The starting design is a 68-residue minibinder whose three helices lie against a helix and a neighboring strand of its target, 3-hydroxyacyl-CoA dehydrogenase from Panagrolaimus. All structures and outcomes described here are computational predictions, and none comes from an assay.

Target sequence, possibly a single domain of the enzyme: MKLVEVIKGQETSDEVYETLLEFCRKVGKSPVRCRDTHGFIVNRLLIPYLLESIRMFERGDASKEDIDTAMKLGTGHPMGPFELCDFIGLDTLKFVVDGWHQRFPEDARFEPSKSMDNLVKDGKMGRKSGEGYHSYFA

Starting binder sequence: SMLVKGPPRQLAATVPPEELKQAFRELLAEREKMSPDAVRLLRAMRDAMFNPDGTQKPLDEIKDVKVN

Predicted complex (target, then binder):
């Protein structure tokens, strides 16, 4: 992957930060600047999107397969949200969600998902376990 | 990946070690044109990624770099 998220800490000067960006570019990376916030850019935007996709399914608004198809075709995403959850691993996602929910308990965006929690409890972690929201090796 | 932390580990996981070493050599060769803090950053990054004998550290041992 060409992406490197480069976080500037409070004690890091602009000059030092620019040197870090220069190094990243010199070794063929595309650095993006972000603040030191939970999830940086990609996870900060992606985790809530995955959770909202799961909530849509949990409410019965659409099937997992149809949500995946709609997002792939409607946005050009290489994976739909349930395929991506299974690719990442539901145990990994649960760890992040639980941590953000604990840090920000009043933020509804980080509310844990019952369906994801149940899958993890049942050992259904995604691709690595052969089953998650979808089945892969059966 | 989506759960990746700061640049030392990201770079070590995705850039060949010899390219990293060459980049450090080239930038540090111009250290007299750089501030002391910028030189300290580059040296701290190198030392976070590589052992004194020049071998790369295991990825799980590569930590974020703090520069005051």
């Amino acid at each position: 992957m060409k992406l490197v998220e480069v976080i500037k800490g409070q004690e890091t000067s602009d000059e030092v930060y620019e040197t870090l960006l220069e190094f990243c570019r010199k070794v063929g990376k595309s650095p993006v600047r972000c603040r030191d916030t939970h999830g940086f850019i990609v996870n900060r935007l992606l985790i809530p999107y995955l959770l909202e996709s799961i909530r849509m399914f949990e409410r019965g608004d659409a099937s997992k397969e149809d949500i995946d198809t709609a997002m792939k075709l409607g946005t050009g995403h290489p994976m739909g949200p349930f395929e991506l959850c299974d690719f990442i691993g539901l145990d990994t996602l649960k760890f992040v969600v639980d941590g953000w929910h604990q840090r920000f308990p009043e933020d509804a965006r980080f509310e844990p998902s019952k369906s994801m929690d149940n899958l993890v409890k049942d050992g259904k972690m995604g691709r690595k376990s052969g089953e998650g929201y979808h089945s892969y090796f059966a | 990946s989506m759960l990746v932390k700061g640049p030392p580990r990201q770079l070590a996981a995705t850039v060949p070690p010899e390219e990293l070493k060459q980049a450090f050599r080239e930038l540090l060769a111009e250290r007299e044109k750089m501030s002391p803090d910028a030189v300290r950053l580059l040296r701290a990054m190198r030392d976070a990624m590589f052992n004194p004998d020049g071998t790369q550290k295991p990825l799980d041992e590569i930590k974020d770099v703090k520069v005051n």

The binder's first helix sets Pro7 against target Val4, Val6 and Leu20, and Leu11 against target Phe23 and Cys24. Its second helix gathers around target Phe23 and Lys26, and its third covers target Val16, Thr19, Leu20 and Phe23. Polar contacts include a salt bridge from binder Glu26 to target Lys26 and a hydrogen bond from binder Ser35 to target Glu15. Each variant edits the best design so far, called the incumbent, and is compared with it.

Gln10Asn shortens a first-helix side chain that rests on target Val4 and hydrogen bonds to the backbone of target Glu5. The edit is predicted to be tolerated, and the starting design remains the incumbent. Asparagine keeps the Val4 contact but loses the hydrogen bond, while binder Leu11 gains a contact with target Lys29. Either that bond contributes little or the new contact offsets its loss.

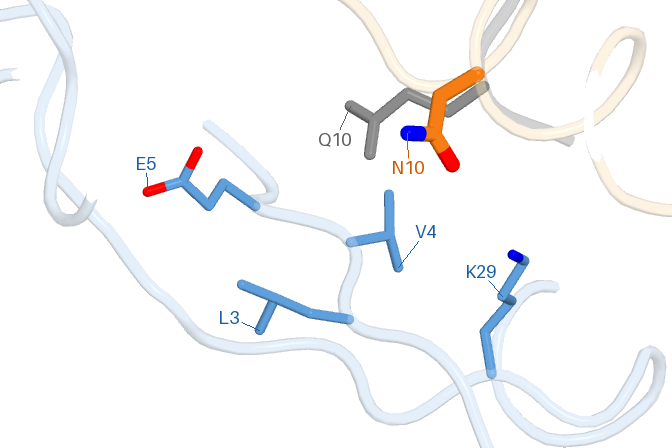
Gln10Asn near target Leu3, Val4, Glu5 and Lys29, with the old side chain in gray, the new one in orange and target residues in blue. Each close-up shows one of several predicted models, with close polar atoms joined by dashes; the description keeps to bonds found in a majority of the models.

Leu11Ala trims the next residue, which lies against target Phe23 and Cys24. Predicted binding is weaker, and the edit is dropped. The variant cannot be placed on the target reliably, so its contacts are unknown. A methyl group probably cannot cover the hydrophobic surface that leucine reaches.

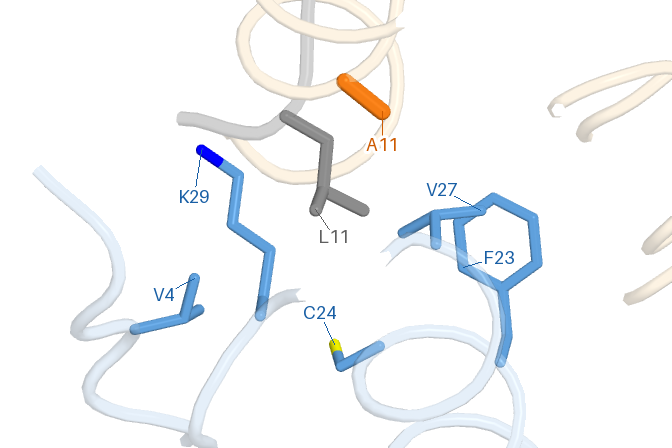
Leu11Ala beside target Phe23, Cys24, Val27 and Lys29.

Pro8Met replaces a first-helix proline that has no persistent contact with the target. The edit is predicted to be advantageous, and this variant becomes the incumbent. Methionine makes no lasting contact either, but its neighbors shift. Binder Gln10 gains a hydrogen bond to the backbone of target Leu3, and binder Leu11 meets target Lys29. Binder Pro7 and Gln10 both leave target Val4, and Pro7 also leaves target Val6. These mixed changes do not explain the gain, though removing a rigid proline may let the helix settle differently.

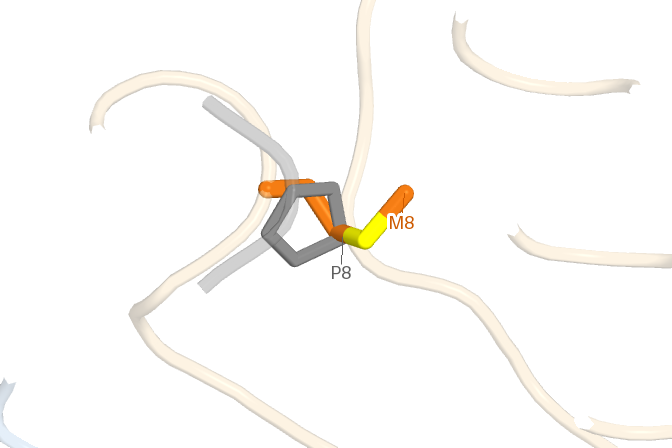
Pro8Met, with no target residue near enough to be drawn.

Leu20Phe puts an aromatic ring in the binder's second helix, where leucine touches target Phe23. The variant is predicted to bind more weakly and is set aside. Phenylalanine touches both target Phe23 and Val27, but binder Leu11 loses its own contact with Phe23. The ring seems to crowd a neighbor, so reaching more of the target need not mean fitting it better.

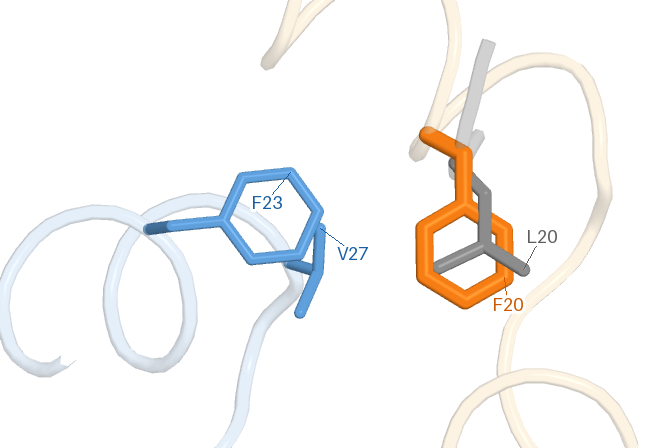
Leu20Phe next to target Phe23 and Val27.

Glu32Asp shortens an acidic residue of the second helix that makes no regular contact with the target. Predicted binding is essentially unchanged, and the incumbent stands. Aspartate also stays clear of the target and carries the same charge, which probably explains the indifference.

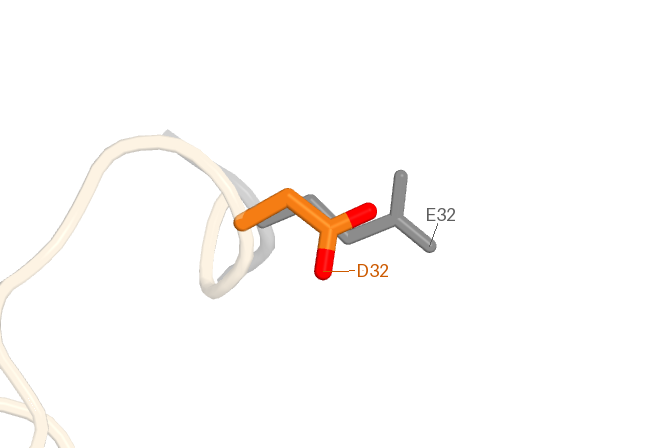
Glu32Asp, shown without target residues because none is close.

Leu3Asn alters the binder's N-terminal loop, where the leucine backbone hydrogen bonds to the backbone of target Gly9. The edit is computed to be neutral and is not adopted. Asparagine only grazes target Ile7 and Asp36, while binder Pro7 regains target Val4. In this setting the loop appears to trade one modest attachment for another.

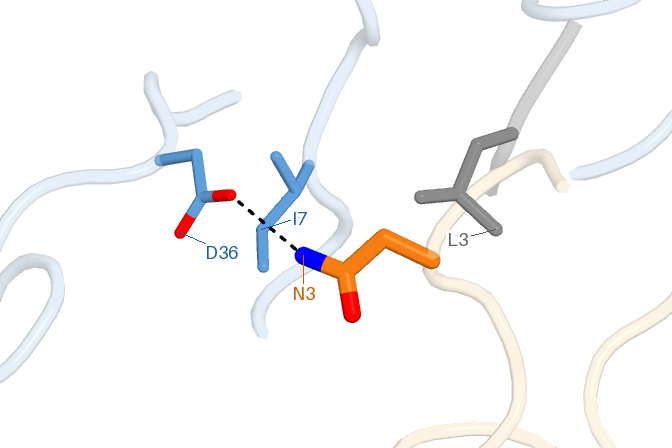
Leu3Asn near target Ile7 and Asp36, with the old binder superimposed on the new pose.

Glu19Arg reverses the charge of a second-helix residue that just brushes target Val27. The change is predicted to be tolerated, leaving the incumbent in place. Arginine lies more fully against Val27 but forms no salt bridge, and this peripheral contact apparently adds little.

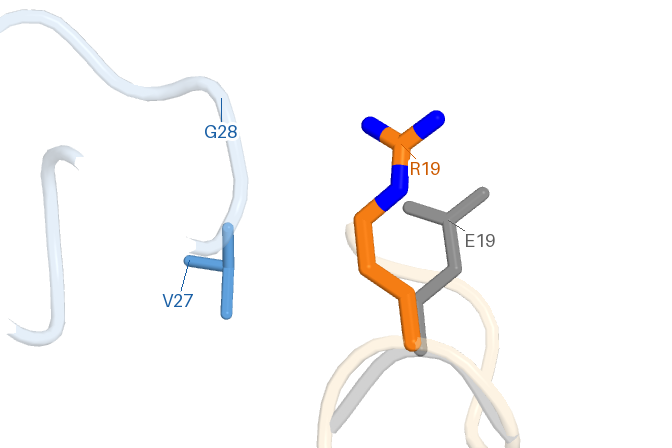
Glu19Arg beside target Val27 and Gly28.

Pro7Ile changes the first-helix proline that, in the incumbent, touches only target Leu20. The modelled interface improves, and the edit is carried forward alongside Pro8Met. Isoleucine contacts target Val4 and Val6 as well as Leu20, and binder Val67 now meets target Val16. A branched hydrocarbon side chain plausibly fills the greasy space between the target's strand and helix better than the compact proline ring.

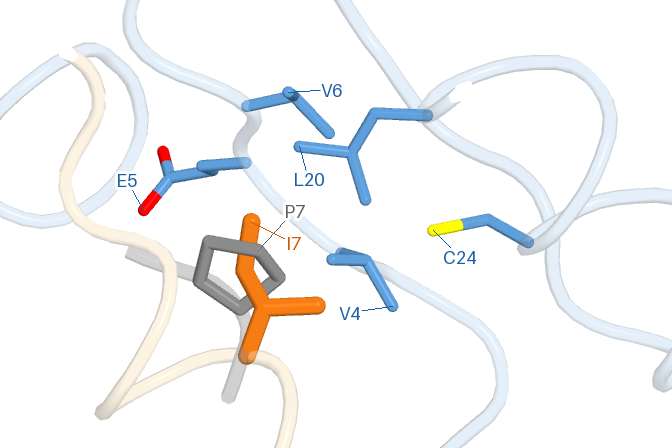
Pro7Ile among target Val4, Glu5, Val6, Leu20 and Cys24.

Met45Trp enlarges a third-helix residue that sits against target Leu20 and Phe23. The edit is predicted to be severely damaging and is rejected. Tryptophan touches target Thr19 and Leu20 but not Phe23. Elsewhere, binder Ile7 loses target Val6, binder Ala38 loses target Thr19, and binder Gln10 gives up its hydrogen bond to target Leu3. Such scattered losses suggest that the rigid indole displaces the binder where flexible methionine could fit.

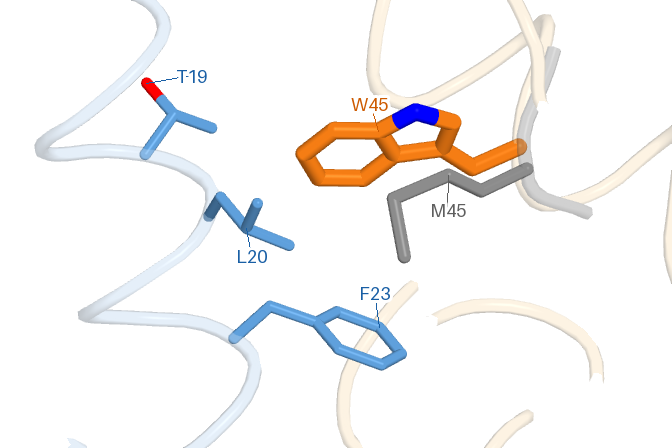
Met45Trp against target Thr19, Leu20 and Phe23.

Arg43Lys exchanges one basic residue for another at a third-helix position with no sustained target contact. Predicted binding stays about the same, so arginine is retained. Lysine does not engage the target either, as might be expected of a conservative edit outside the interface.

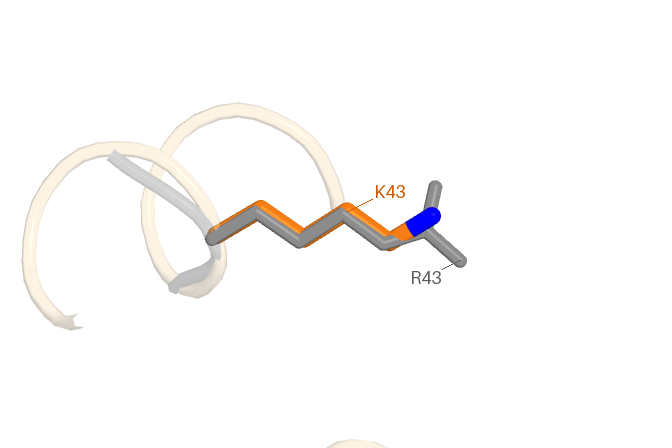
Arg43Lys, with no target residue within drawing distance.

Leu3Asn is now made in the incumbent that carries Ile7, where binder Leu3 lies against target Ile7 and Phe40. This variant is predicted to bind more tightly and becomes the incumbent. Asparagine keeps contact with target Ile7 and hydrogen bonds to the backbone of target Glu5 and Ile7. Binder Met2 gains target Val16, and binder Leu11 gains target Val27. An amide suits the exposed backbone at the edge of a strand. Since only Pro7Ile separates this background from the one in which the edit was neutral, that substitution probably positions the loop so that asparagine can reach the strand.

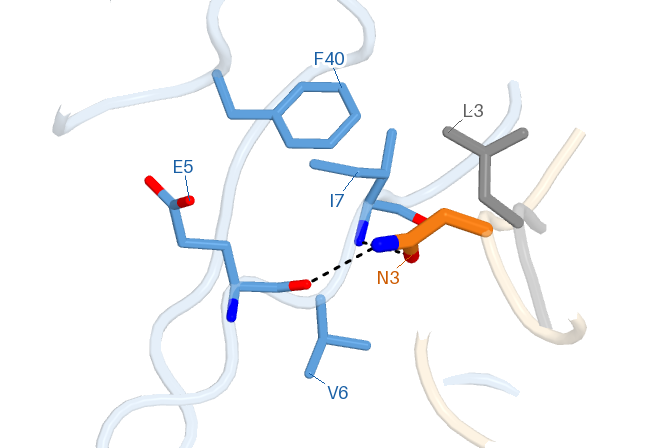
Leu3Asn near target Glu5, Val6, Ile7 and Phe40.

Leu42Glu introduces an acid into the third helix, where leucine covers target Thr19 and Phe23. The modelled interface deteriorates sharply, and the edit is discarded. Glutamate holds no stable contact with the target, and binder Asn3 loses its hold on the strand. Binder Glu30 also comes close to the like charge of target Glu22. A carboxylate is costly to bury against a nonpolar surface, and avoiding that burial probably shifts the whole binder.

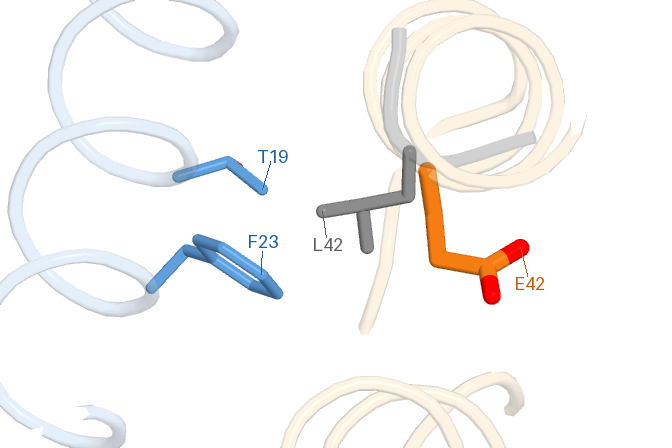
Leu42Glu beside target Thr19 and Phe23.

Ala23Tyr adds bulk to the second helix, where alanine nestles against target Phe23 and Lys26. Predicted binding is much weaker, so alanine stays. Tyrosine touches target Lys26 and Val27 but loses Phe23, and binder Leu27 parts from target Glu22. The helices probably approach too closely here to admit a large ring.

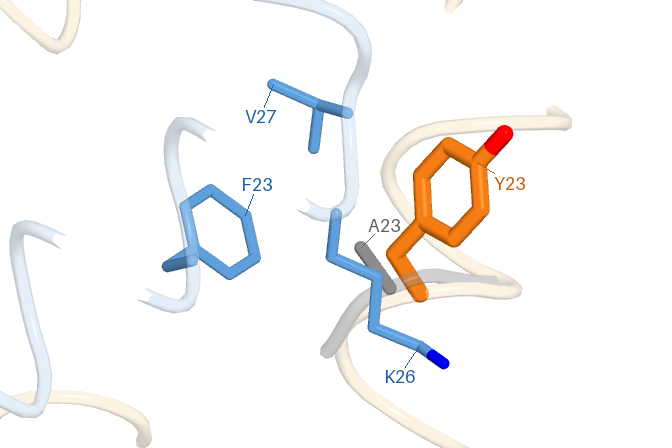
Ala23Tyr facing target Phe23, Lys26 and Val27.

Ser35Leu changes the loop before the third helix, where serine hydrogen bonds to target Glu15 through both its backbone and its side chain. The edit is computed to be highly unfavorable and is not kept. Leucine merely leans on Glu15. Binder Asp37 supplies a backbone hydrogen bond instead, but brings its own negative charge close to that glutamate, and binder Leu11 loses target Val27. The likely cost is the exchange of a well-matched polar partner for a hydrocarbon and a repulsive neighbor.

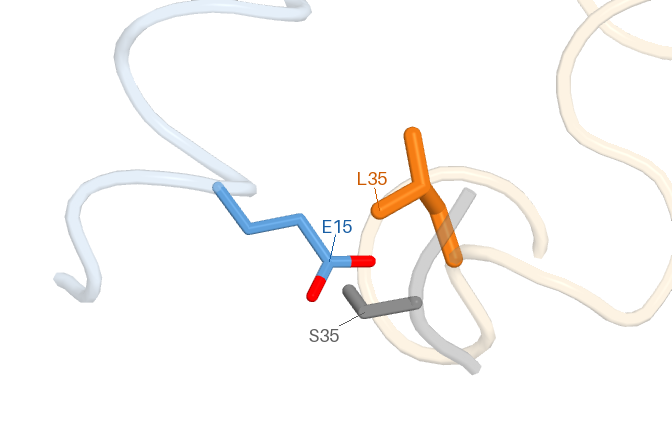
Ser35Leu next to target Glu15.

Met2Val shortens a residue of the N-terminal loop that spans target Thr12, Val16 and Tyr17. The variant is predicted to bind more weakly, and methionine is retained. Valine touches only Thr12, apparently lacking the length to reach the target helix. A new backbone hydrogen bond from binder Asn68 to target Ser13 does not seem to compensate.

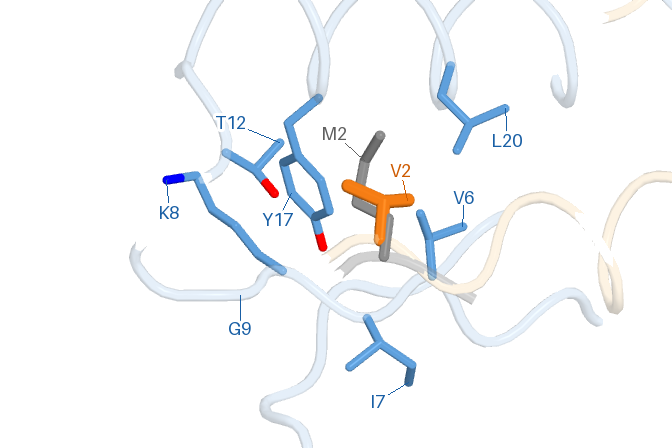
Met2Val with target Val6, Ile7, Thr12, Tyr17 and Leu20 among the surrounding residues.

Leu20Asp places a charge at the second-helix position where leucine now contacts target Phe23 and Val27. The edit is predicted to be very damaging, and the incumbent is unchanged. Aspartate keeps only Phe23. Farther away, binder Met2 loses target Thr12 and Tyr17, and binder Asn3 loses its hydrogen bond to target Glu5. Taken with Leu20Phe, this suggests that the site needs both the nonpolar character and the moderate size of leucine.

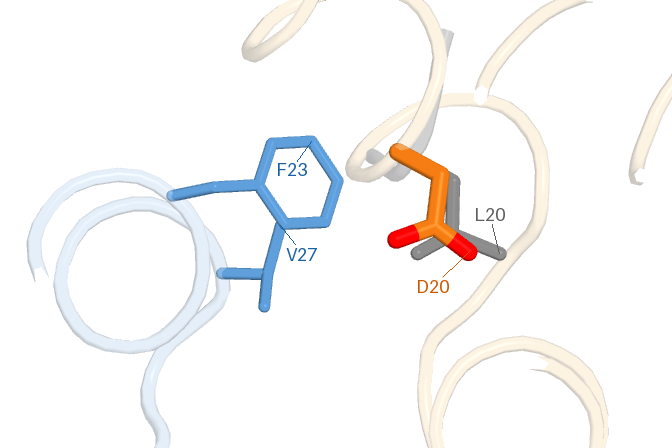
Leu20Asp beside target Phe23 and Val27.

Ser1Gly removes the side chain of the binder's first residue, which has only glancing contact with target Ile7, Gly9 and Asp36. The edit is predicted to be tolerated but does not displace the incumbent. Glycine forms a backbone hydrogen bond with target Gly9, which may count for little at a mobile chain end.

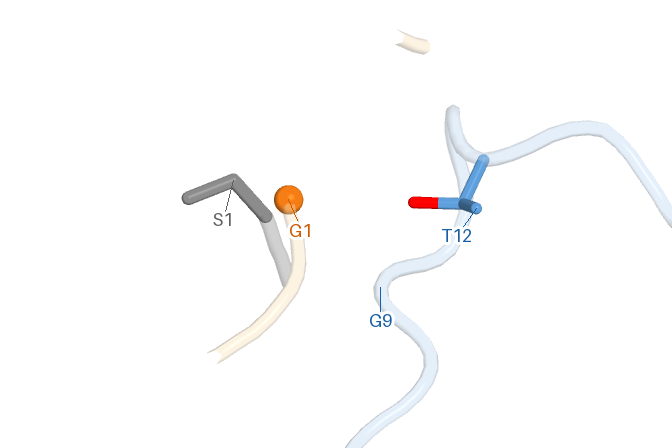
Ser1Gly near target Gly9 and Thr12.

The best design overall carries Leu3Asn/Pro7Ile/Pro8Met. It is predicted to bind much more tightly than the starting design, and its interface is modelled with confidence.

Final binder sequence: SMNVKGIMRQLAATVPPEELKQAFRELLAEREKMSPDAVRLLRAMRDAMFNPDGTQKPLDEIKDVKVN

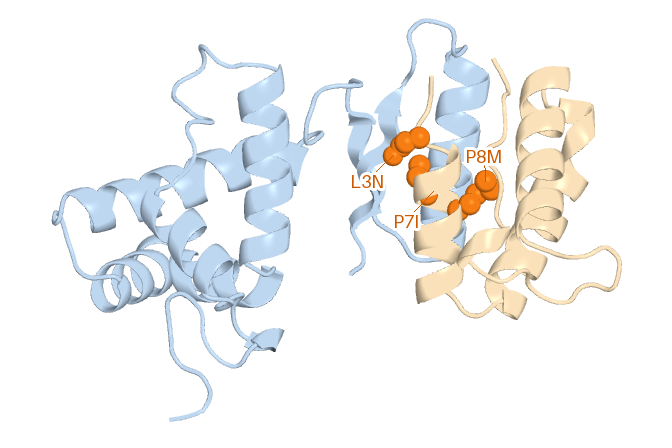
The final complex, with the target in pale blue, the binder in pale orange and the side chains that differ from the start as orange spheres.

For this target, the predictions favor a closely fitted hydrophobic surface around target Phe23 and the neighboring Thr19, Leu20 and Val27. The binder supplies it with leucine at 11, 20 and 42, flexible methionine at 45 and small alanine at 23. Binder Phe24, Leu27 and Leu41 and the Glu26 salt bridge also belong to the interface, although they were not varied. Toward the target strand, the models prefer isoleucine at binder position 7, methionine over proline at 8, and a long nonpolar side chain at 2. With that isoleucine present, they also prefer asparagine at 3 to bond with the strand's backbone. Target Glu15 is best met by a small hydrogen-bond donor such as binder Ser35.

The edits made at binder positions 1, 10, 19, 32 and 43 have little predicted effect. The predictions argue against bulkier aromatic rings at 20, 23 and 45, acids at 20 and 42, shorter side chains at 2 and 11, and a hydrocarbon in place of the serine at 35.